# Designing a minibinder against a DUF1249 protein

The target is a bacterial DUF1249 domain-containing protein.

Target sequence: MPHRFDISRIIALLKKNPLTSKVEILTLDEIERRGFYKLRCTLISSKYKLDIKYIKTENDFLYSYQLYANRDVARWDNEPHYPNLRNYPHHYHYKENVSASEFSGEPIEDIKKVFSLVSEIIDSI

Starting binder: QVLEVPAPGGMLDAYATDPKRGRVIVQVRVDRPDFKVYVYDLATLRLLAEITLRDYVDVMLTLRPDGTFTLSLQEADADDPAIEERTYRLAD

Co-folded model of the target and the binder:
């Protein structure tokens, strides 16, 4: 559960990252303490996009960070599907495999990790 | 409202509410090759329609004022990604 969810601070962080070419707000729906947020970062290589989703309920916070180009490349999310992985429910999808991830669920912290990992992935391709 | 809409098989990707016609359209990102688009009765959440979309990397949902909805589909594995558009209308 994030300490404080602030979509404007998240958008600002995305725009400041040197890998980001463009940030689009695809959905920003808030009703009281509930919300659905979908953002799209176009990366400076122009081929890759990072889709960022947050689903906030009274008791739960779900996130998804999806890297793709003409196909899906990587995803970090916390849907509770893999109880046997370390740091459950956080996990990482890459090349049809699912593994543990070190994410905390705090958007500002995790976004920094995502961009570091994205940089490594794009450089290795 | 966001919490009450079923998103079976995946994670909510997009939605559009049509209160005049009593419908909600829910787009779900499932594992490759699938997106799913569900149309529910807004009051009862009864499933009215289900669309399966294979081999797309992105789907953009737009609800039009006449009650039709459009899916803009980005084909996977294309060197120059093609955008396909489909328009749907539910029968009365």
């Amino acid at each position: 559960m994030p300490h404080r969810f602030d979509i404007s601070r998240i958008i600002a962080l995305l725009k400041k990252n040197p890998l980001t070419s463009k940030v689009e707000i695809l959905t920003l729906d808030e009703i009281e303490r509930r919300g659905f947020y979908k953002l799209r970062c176009t990366l400076i290589s122009s081929k890759y996009k990072l889709d960022i989703k947050y689903i906030k309920t009274e008791n739960d916070f779900l996130y998804s960070y999806q890297l793709y180009a003409n196909r899906d490349v990587a995803r970090w999310d916390n849907e509770p599907h893999y109880p046997n992985l370390r740091n459950y429910p956080h996990h990482y999808h890459y090349k049809e495999n699912v593994s543990a991830s070190e994410f905390s669920g705090e958007p500002i912290e995790d976004i920094k990790k995502v961009f570091s990992l994205v940089s490594e992935i794009i450089d290795s391709i | 409202q966001v919490l009450e809409v079923p998103a079976p098989g995946g994670m909510l990707d997009a939605y559009a509410t049509d209160p005049k016609r009593g419908r909600v359209i829910v787009q779900v990102r499932v594992d490759r090759p699938d997106f799913k688009v569900y149309v529910y009765d807004l009051a009862t959440l009864r499933l009215l329609a289900e669309i399966t979309l294979r081999d797309y990397v992105d789907v953009m949902l737009t609800l039009r004022p006449d009650g039709t909805f459009t899916l803009s589909l980005q084909e996977a594995d294309a060197d120059d990604p093609a955008i396909e558009e489909r328009t749907y209308r539910l029968a009365d």

All structures and effects on binding described here are computed predictions, and none is a laboratory measurement.

## The binder's first strand

The first variant is M11F+A14E+D58E+D77M. Binder M11 lies against target K53, I55, L62, Y63, S64 and E79, and A14 grazes target F36. Binder D58 and D77 form salt bridges with target R40 and R71, respectively. The variant comes out behind the starting design in the prediction. F11 keeps the methionine's contacts and E58 still pairs with R40, but M77 cannot pair with R71, and the binder shifts. The lost charge pair or the rigid ring may be responsible.

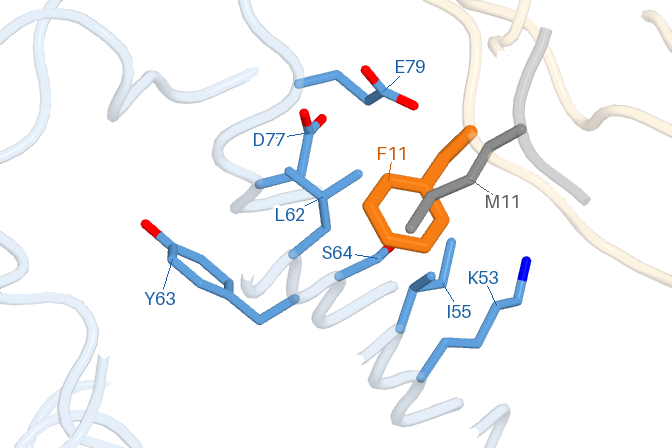
M11F beside target K53, I55, L62 and E79, with the old side chain gray, the new one orange and target residues blue. In every panel, a dashed line is a polar contact in that particular model; the text goes by what most predictions agree on, which may be fewer bonds.

M11V+A14W changes the same well-surrounded methionine and the alanine near target F36. Predicted affinity falls sharply. W14 gains contact with target T27 and F36, but V11 only brushes target R75, and the shifted binder loses the salt bridge from its D13 to target K53. A short, branched valine probably cannot reach where methionine does, though the tryptophan may also displace the strand.

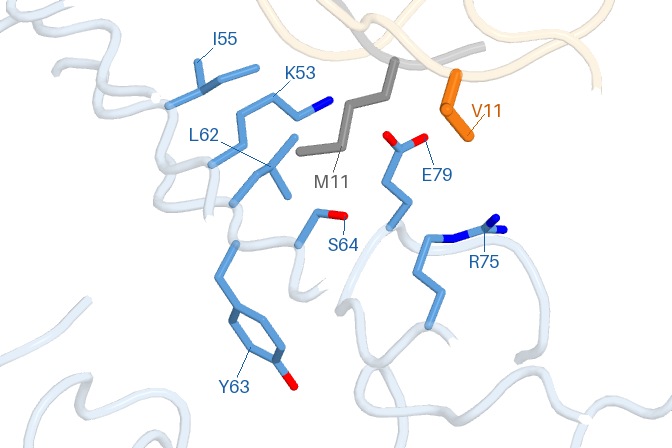
M11V among target K53, I55, L62 and R75.

In G10A+L12W+Y15R+R32D, binder G10 and R32 start with only light contact, to target E79 and D72 respectively. L12 and Y15 both rest on target F36, with L12 making a backbone hydrogen bond to target K53 and Y15 a hydrogen bond to target D29. The combination is predicted to be strongly deleterious. W12 spreads over more of the target, but the pose moves, both hydrogen bonds go, and binder M11 leaves K53 and I55. A large side chain can apparently gain contacts at its neighbors' expense.

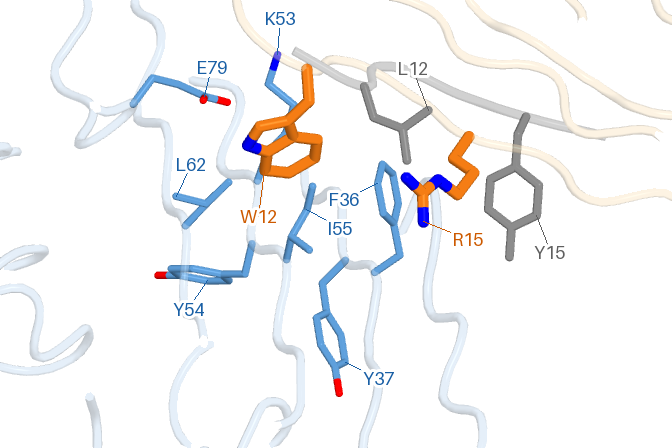
L12W and Y15R near target F36, K53, I55 and E79.

## The rim and the charged contacts

M60F+A76L enlarges two peripheral binder residues: M60 grazes target L26 and R40, and A76 grazes target N70. The variant comes out far behind in the prediction, with no reliable placement on the target. Such light original contacts do not explain the loss.

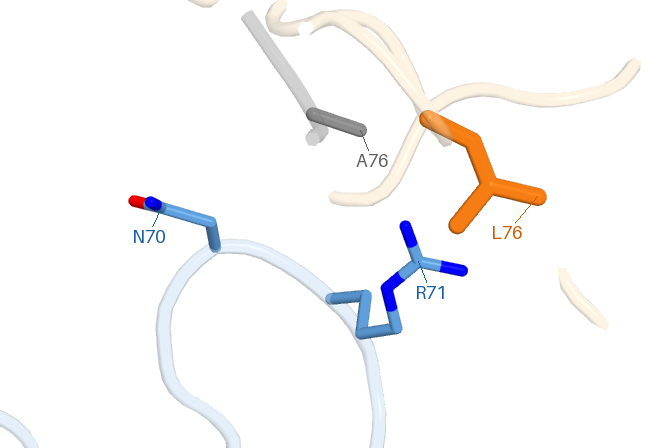
A76L, laid out beside target N70 and R71.

M11A+R29Q trims the methionine that lies across target K53, I55 and L62 and replaces binder R29, which pairs with target D72. Predicted affinity is lower. Q29 trades the salt bridge for a hydrogen bond to target Q66, while A11 keeps only faint contact with target K53 and E79. The loss of the methionine's nonpolar surface is a plausible cause, although the substitutions are not tested separately.

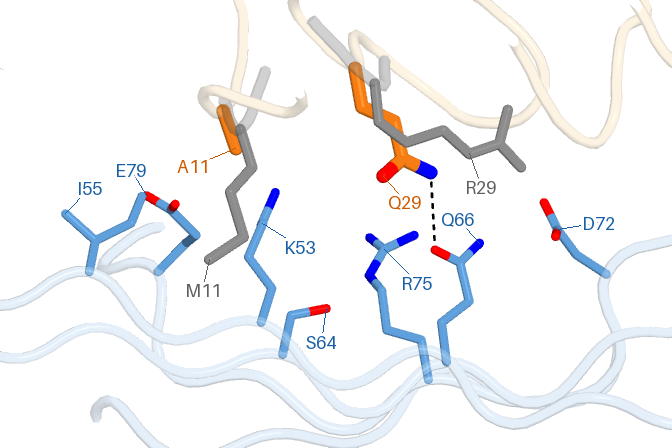
M11A and R29Q with target K53, I55, Q66 and D72.

M11Y+D58G+E75I+A76L alters M11 again, along with the binder aspartate that pairs with target R40 and two residues that skim target N70. It is predicted to impair binding severely, and no dependable complex emerges. Glycine removes a charge partner and tends to destabilize strands, but A76L, shared with an earlier losing variant, is also a suspect.

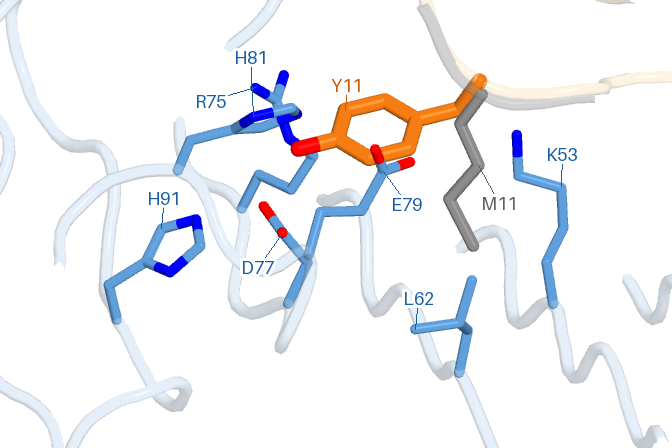
M11Y, overlaid on the earlier design's pose, near target K53, L62, R75 and E79.

Next comes D13F+V57A+E75D+A78Y. Binder D13 forms salt bridges with target K38 and K53 and a backbone hydrogen bond to K38. V57 sits against target Y68, N70 and R71, while E75 and A78 lie just within reach of N70. Predicted affinity is much lower, and the binder's position is uncertain. Phenylalanine offers no charge to the lysines and alanine covers less than valine, so two separate parts of the interface may suffer together.

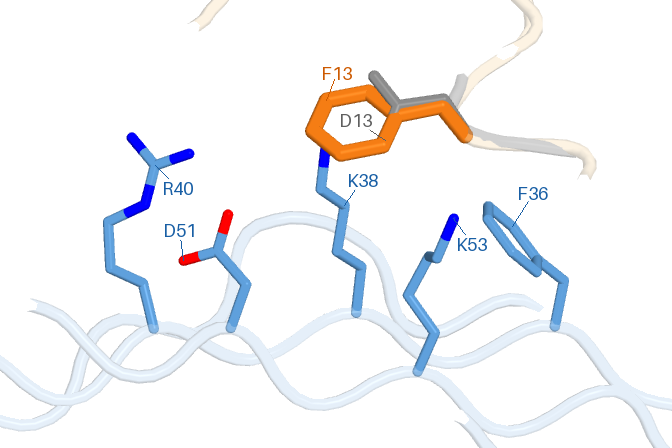
D13F, overlaid on the earlier design's pose, near target F36, K38 and K53.

L3R+A14V+Y15S+D31E replaces binder L3, which leans on target R34 and T57, A14 and Y15 beside target F36, and D31, which has no persistent contact. The prediction puts it far behind, without a trustworthy pose. Serine is probably too short to cover F36 and reach target D29 as tyrosine does, and R3 could be repelled by R34. The starting design remains the working design.

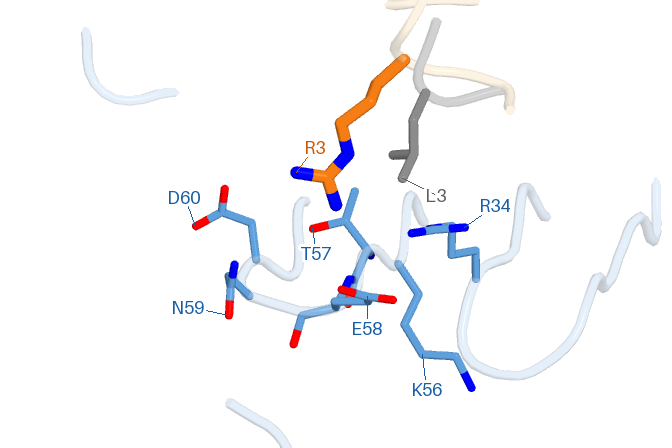
L3R, overlaid on the earlier design's pose, near target R34, K56 and T57.

## Around target Q66, R71 and D72

In P6R+R29H+R32S+D80E, binder R29 begins in a salt bridge with target D72, which R32 only grazes. P6 and D80 make no lasting contact. The variant comes out ahead in the prediction and becomes the working design, with all four substitutions carried forward.

H29 now rests against target Q66 and S32 against D72, while R6 and E80 stay clear of the target. Binder L3 also moves from target T57 toward G35 and F36. The R29 salt bridge is thus dispensable in this setting. Smaller side chains may fit this patch more closely, but no single substitution can be given the credit.

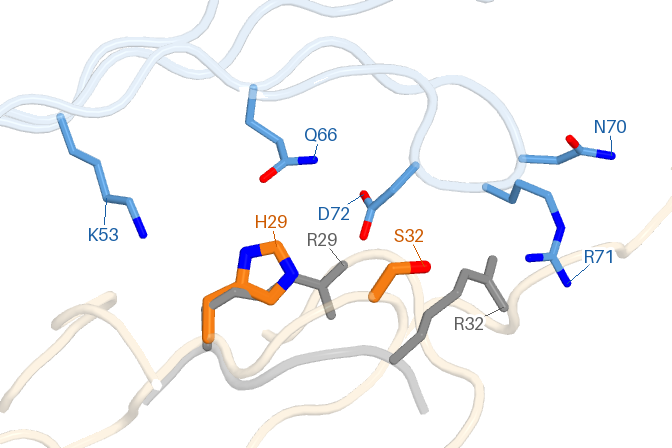
R32S and R29H beside target Q66, R71 and D72.

M11Q+Y15L+D31K+S32W changes M11 on the target's sheet, Y15 at target D29 and F36, and S32 at target D72. It also reverses the charge of binder D31, which pairs with target R75 in the working design. Predicted affinity falls steeply. Q11 finds hydrogen bonds to target S64 and D77 but leaves I55 and L62, L15 keeps only marginal contact, and K31 loses R75. The new polar bonds and the contact of W32 with target R71 apparently do not make up for these losses.

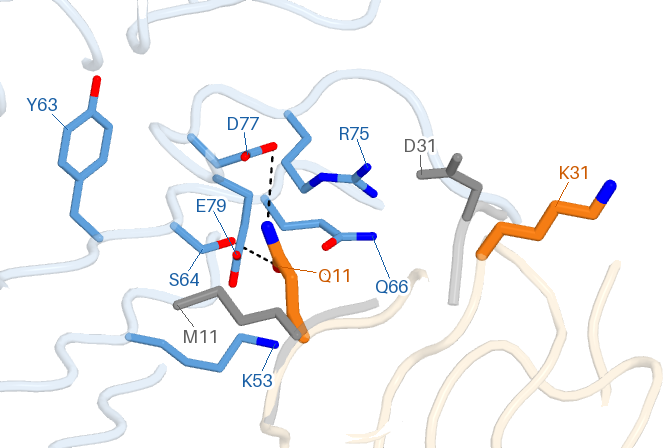
M11Q and D31K with target S64, R75, D77 and E79.

M11R+V57L+D58N+D77Y again replaces the methionine, together with binder V57 against target Y68 and R71 and the aspartates paired with target R40 and R71. It is predicted to be highly deleterious, and the model cannot settle on a binding mode. Removing two acids and adding an arginine plausibly suits this largely basic surface poorly.

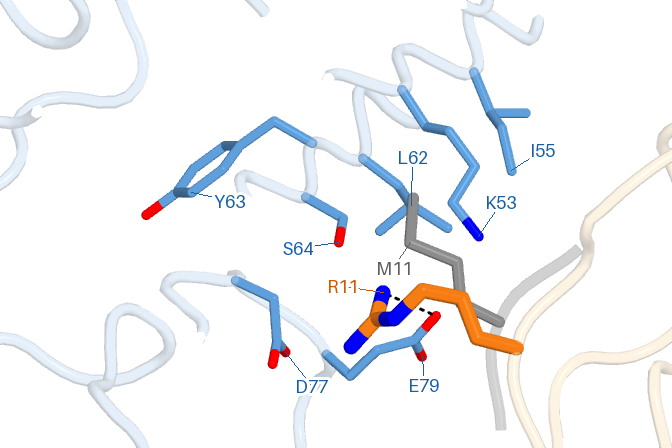
M11R among target K53, I55, L62 and E79.

## The N-terminal segment and the acidic side chains

In E4D+L12K+E75R+D77E, binder E4 starts paired with target R34, and L12 contacts target F36 and I55 while its backbone bonds to K53. E75 skims target N70, and binder D77 pairs with target R71. Predicted affinity is lower than for the working design. E77 preserves its salt bridge, but D4 loses R34, and K12 gives up both F36 and the bond to K53, bonding to target E79 instead. Lysine seems a poor replacement for leucine between an aromatic ring and another lysine, though the other changes may contribute.

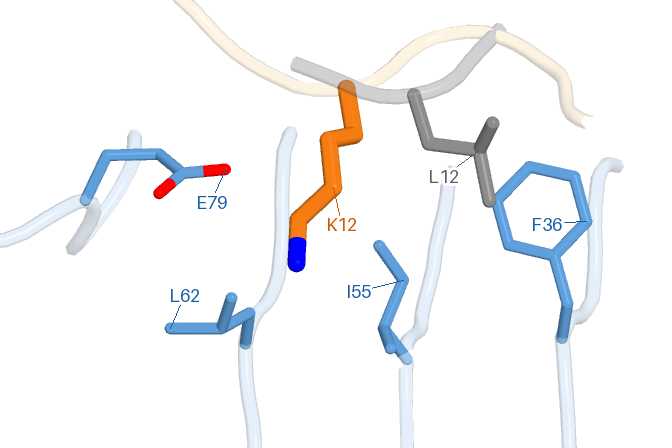
L12K near target F36, I55, L62 and E79.

L3T+H29N replaces the binder leucine lying along target R34, G35 and F36 and the histidine against target Q66. This variant is predicted to impair binding. T3 only brushes target R34 and K56, and N29 only brushes K53 and Q66. Both side chains are smaller than those they replace, which probably loosens the fit.

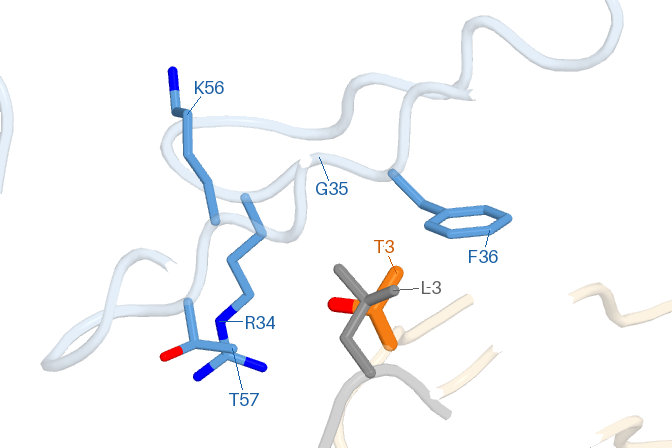
L3T beside target R34, G35, F36 and K56.

Y15R+D77S exchanges the binder tyrosine at target D29 and F36 and the aspartate that pairs with target R71 and shares a backbone hydrogen bond with N70. It comes out behind in the prediction. R15 makes a salt bridge with D29 but no longer covers F36, and S77 keeps the backbone bond without the charge pair. The new salt bridge appears not to repay the loss of an aromatic contact and an existing bridge.

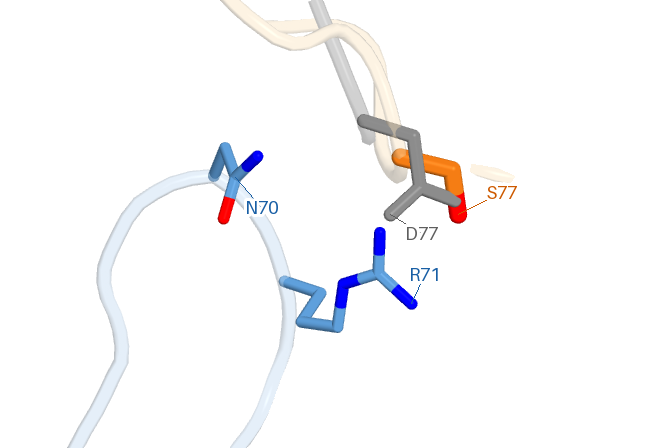
D77S beside target N70 and R71.

D13N+D58E makes conservative changes to binder D13, paired with target K38 and K53, and D58, paired with target R40 and close to the like-charged D51. Predicted affinity falls. N13 still hydrogen bonds to both lysines, and E58 reaches K38 as well as R40 while staying near D51. This suggests that the charge at position 13 matters beyond hydrogen bonding, although the longer glutamate may carry its own cost.

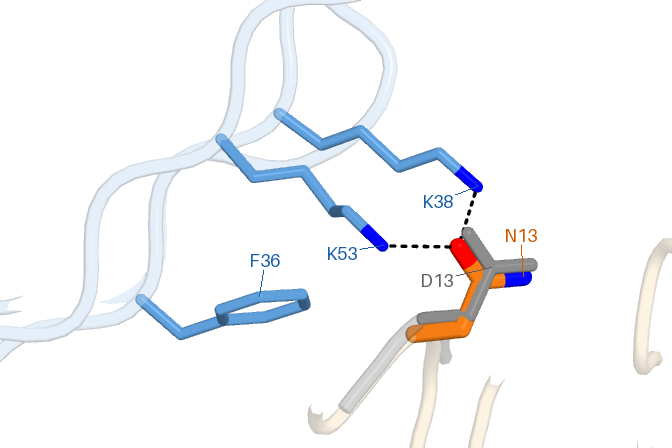
D13N with target F36, K38 and K53.

L12D+E75Q alters the binder leucine against target F36 and I55 and the glutamate at the edge of target N70. Predicted affinity is far lower, and no convincing pose is found. Since E75 contributes little contact, the likelier cause is a short, charged aspartate facing nonpolar side chains. Even on a basic surface, an added acid needs a suitable location.

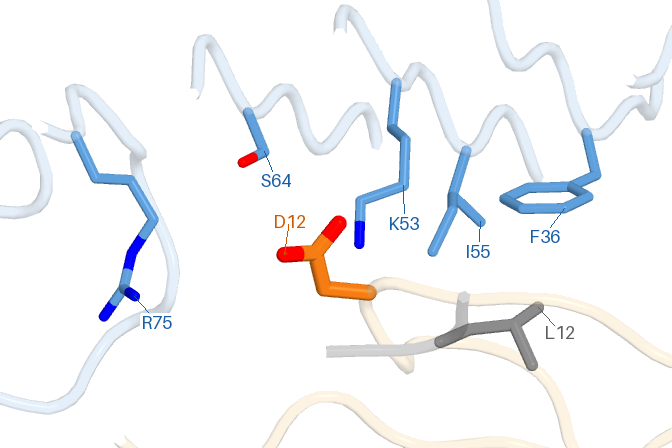
L12D, overlaid on the earlier design's pose, near target F36, K53 and I55.

L3S+D58N shortens the binder leucine along target R34 to F36 and neutralizes the partner of target R40. The pair is predicted to be deleterious. S3 retains only a light touch on R34, and N58 holds R40 by a hydrogen bond alone. Relief from the like charge of target D51 seems insufficient to offset the reduced packing and the lost salt bridge.

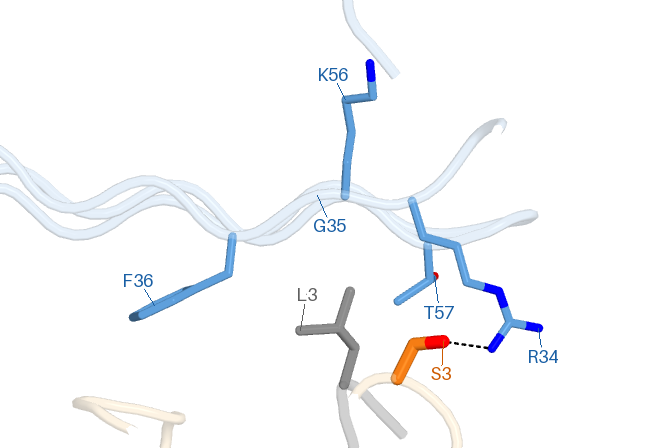
L3S beside target R34, G35 and F36.

## The loops facing target R34 and D72

E4Q+S32R replaces binder E4, in a salt bridge with target R34, and S32, which rests against target D72. Predicted affinity rises, and both substitutions enter the working design.

Q4 has no steady contact, but R32 forms salt bridges with target D51 and D72, makes a backbone hydrogen bond to D72, and lies against Y68 and R71. These gains probably outweigh its closeness to the positive target R40, although the effect of E4Q is not isolated. Binder M11 also moves from target K53 and I55 to R75, D77 and E79.

Arginine is the starting residue at position 32, where it originally made almost no contact. What a side chain can do depends on its surroundings, and here the replacement of nearby R29 by histidine may have given it room.

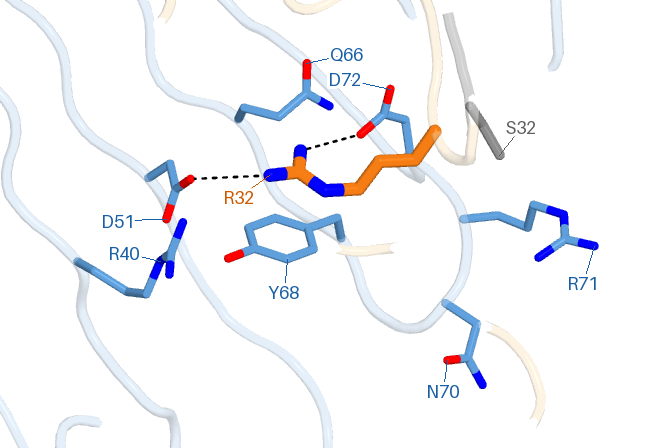
S32R, with the old binder overlaid on the new pose, among target R40, D51, Y68, R71 and D72.

L3N+M11F+D13E+R32L changes binder L3, now only loosely in touch with the target around R34 and T57, and M11 at target R75, D77 and E79. It also alters D13 between target K38 and K53, and R32 with its bridges to target D51 and D72. The variant comes out far behind in the prediction. The pose shifts, F11 occupies the methionine's earlier site, and E13 keeps both lysines but approaches the negative D51. L32 retains only contact with D72, so losing the arginine's network is a likely part of the cost.

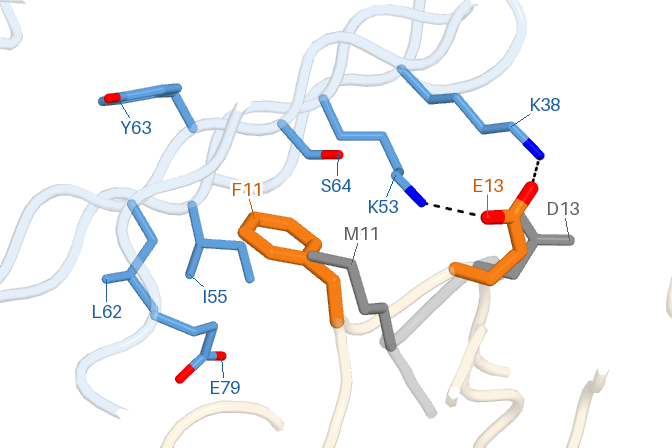
M11F and D13E with target K38, K53, I55 and E79.

## What this target wants from a binder

The best design overall is the one produced by E4Q+S32R. It differs from the start by E4Q+P6R+R29H+D80E, has higher predicted affinity, and has a confidently modelled interface.

Final binder: QVLQVRAPGGMLDAYATDPKRGRVIVQVHVDRPDFKVYVYDLATLRLLAEITLRDYVDVMLTLRPDGTFTLSLQEADADEPAIEERTYRLAD

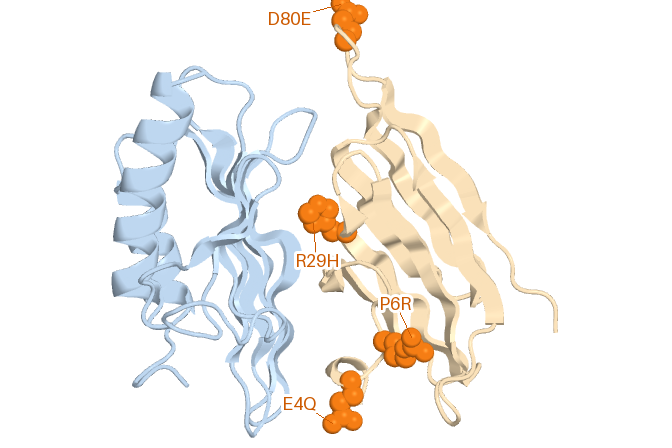
The final complex, with the target pale blue, the binder pale orange and side chains that differ from the start shown as orange spheres.

Along the binder's first strand, the predictions favor a flexible methionine at 11, leucine at 12 against target F36 and I55, aspartate at 13 between target K38 and K53, and tyrosine at 15 to cover F36 and bond to target D29. Every variant that changes one of these comes out behind in the prediction, though always alongside other substitutions.

On the other side of the interface, they favor histidine at 29 against target Q66, together with arginine at 32 reaching target D51 and D72. Valine at 57 supplies a compact contact with target Y68 and N70, and aspartates at 58 and 77 meet target R40 and R71. Leucine at 3 is also preferred to the polar residues tried, although its final contacts are light.

The predictions argue against neutralizing the aspartates at 13, 58 and 77, placing a charge at 12, shrinking M11 or adding bulk to the first strand. The starting salt bridge at 29 and the one later made by E4 can be given up. New contacts are favored when they leave the core of the interface, binder residues 12, 13 and 15, in place.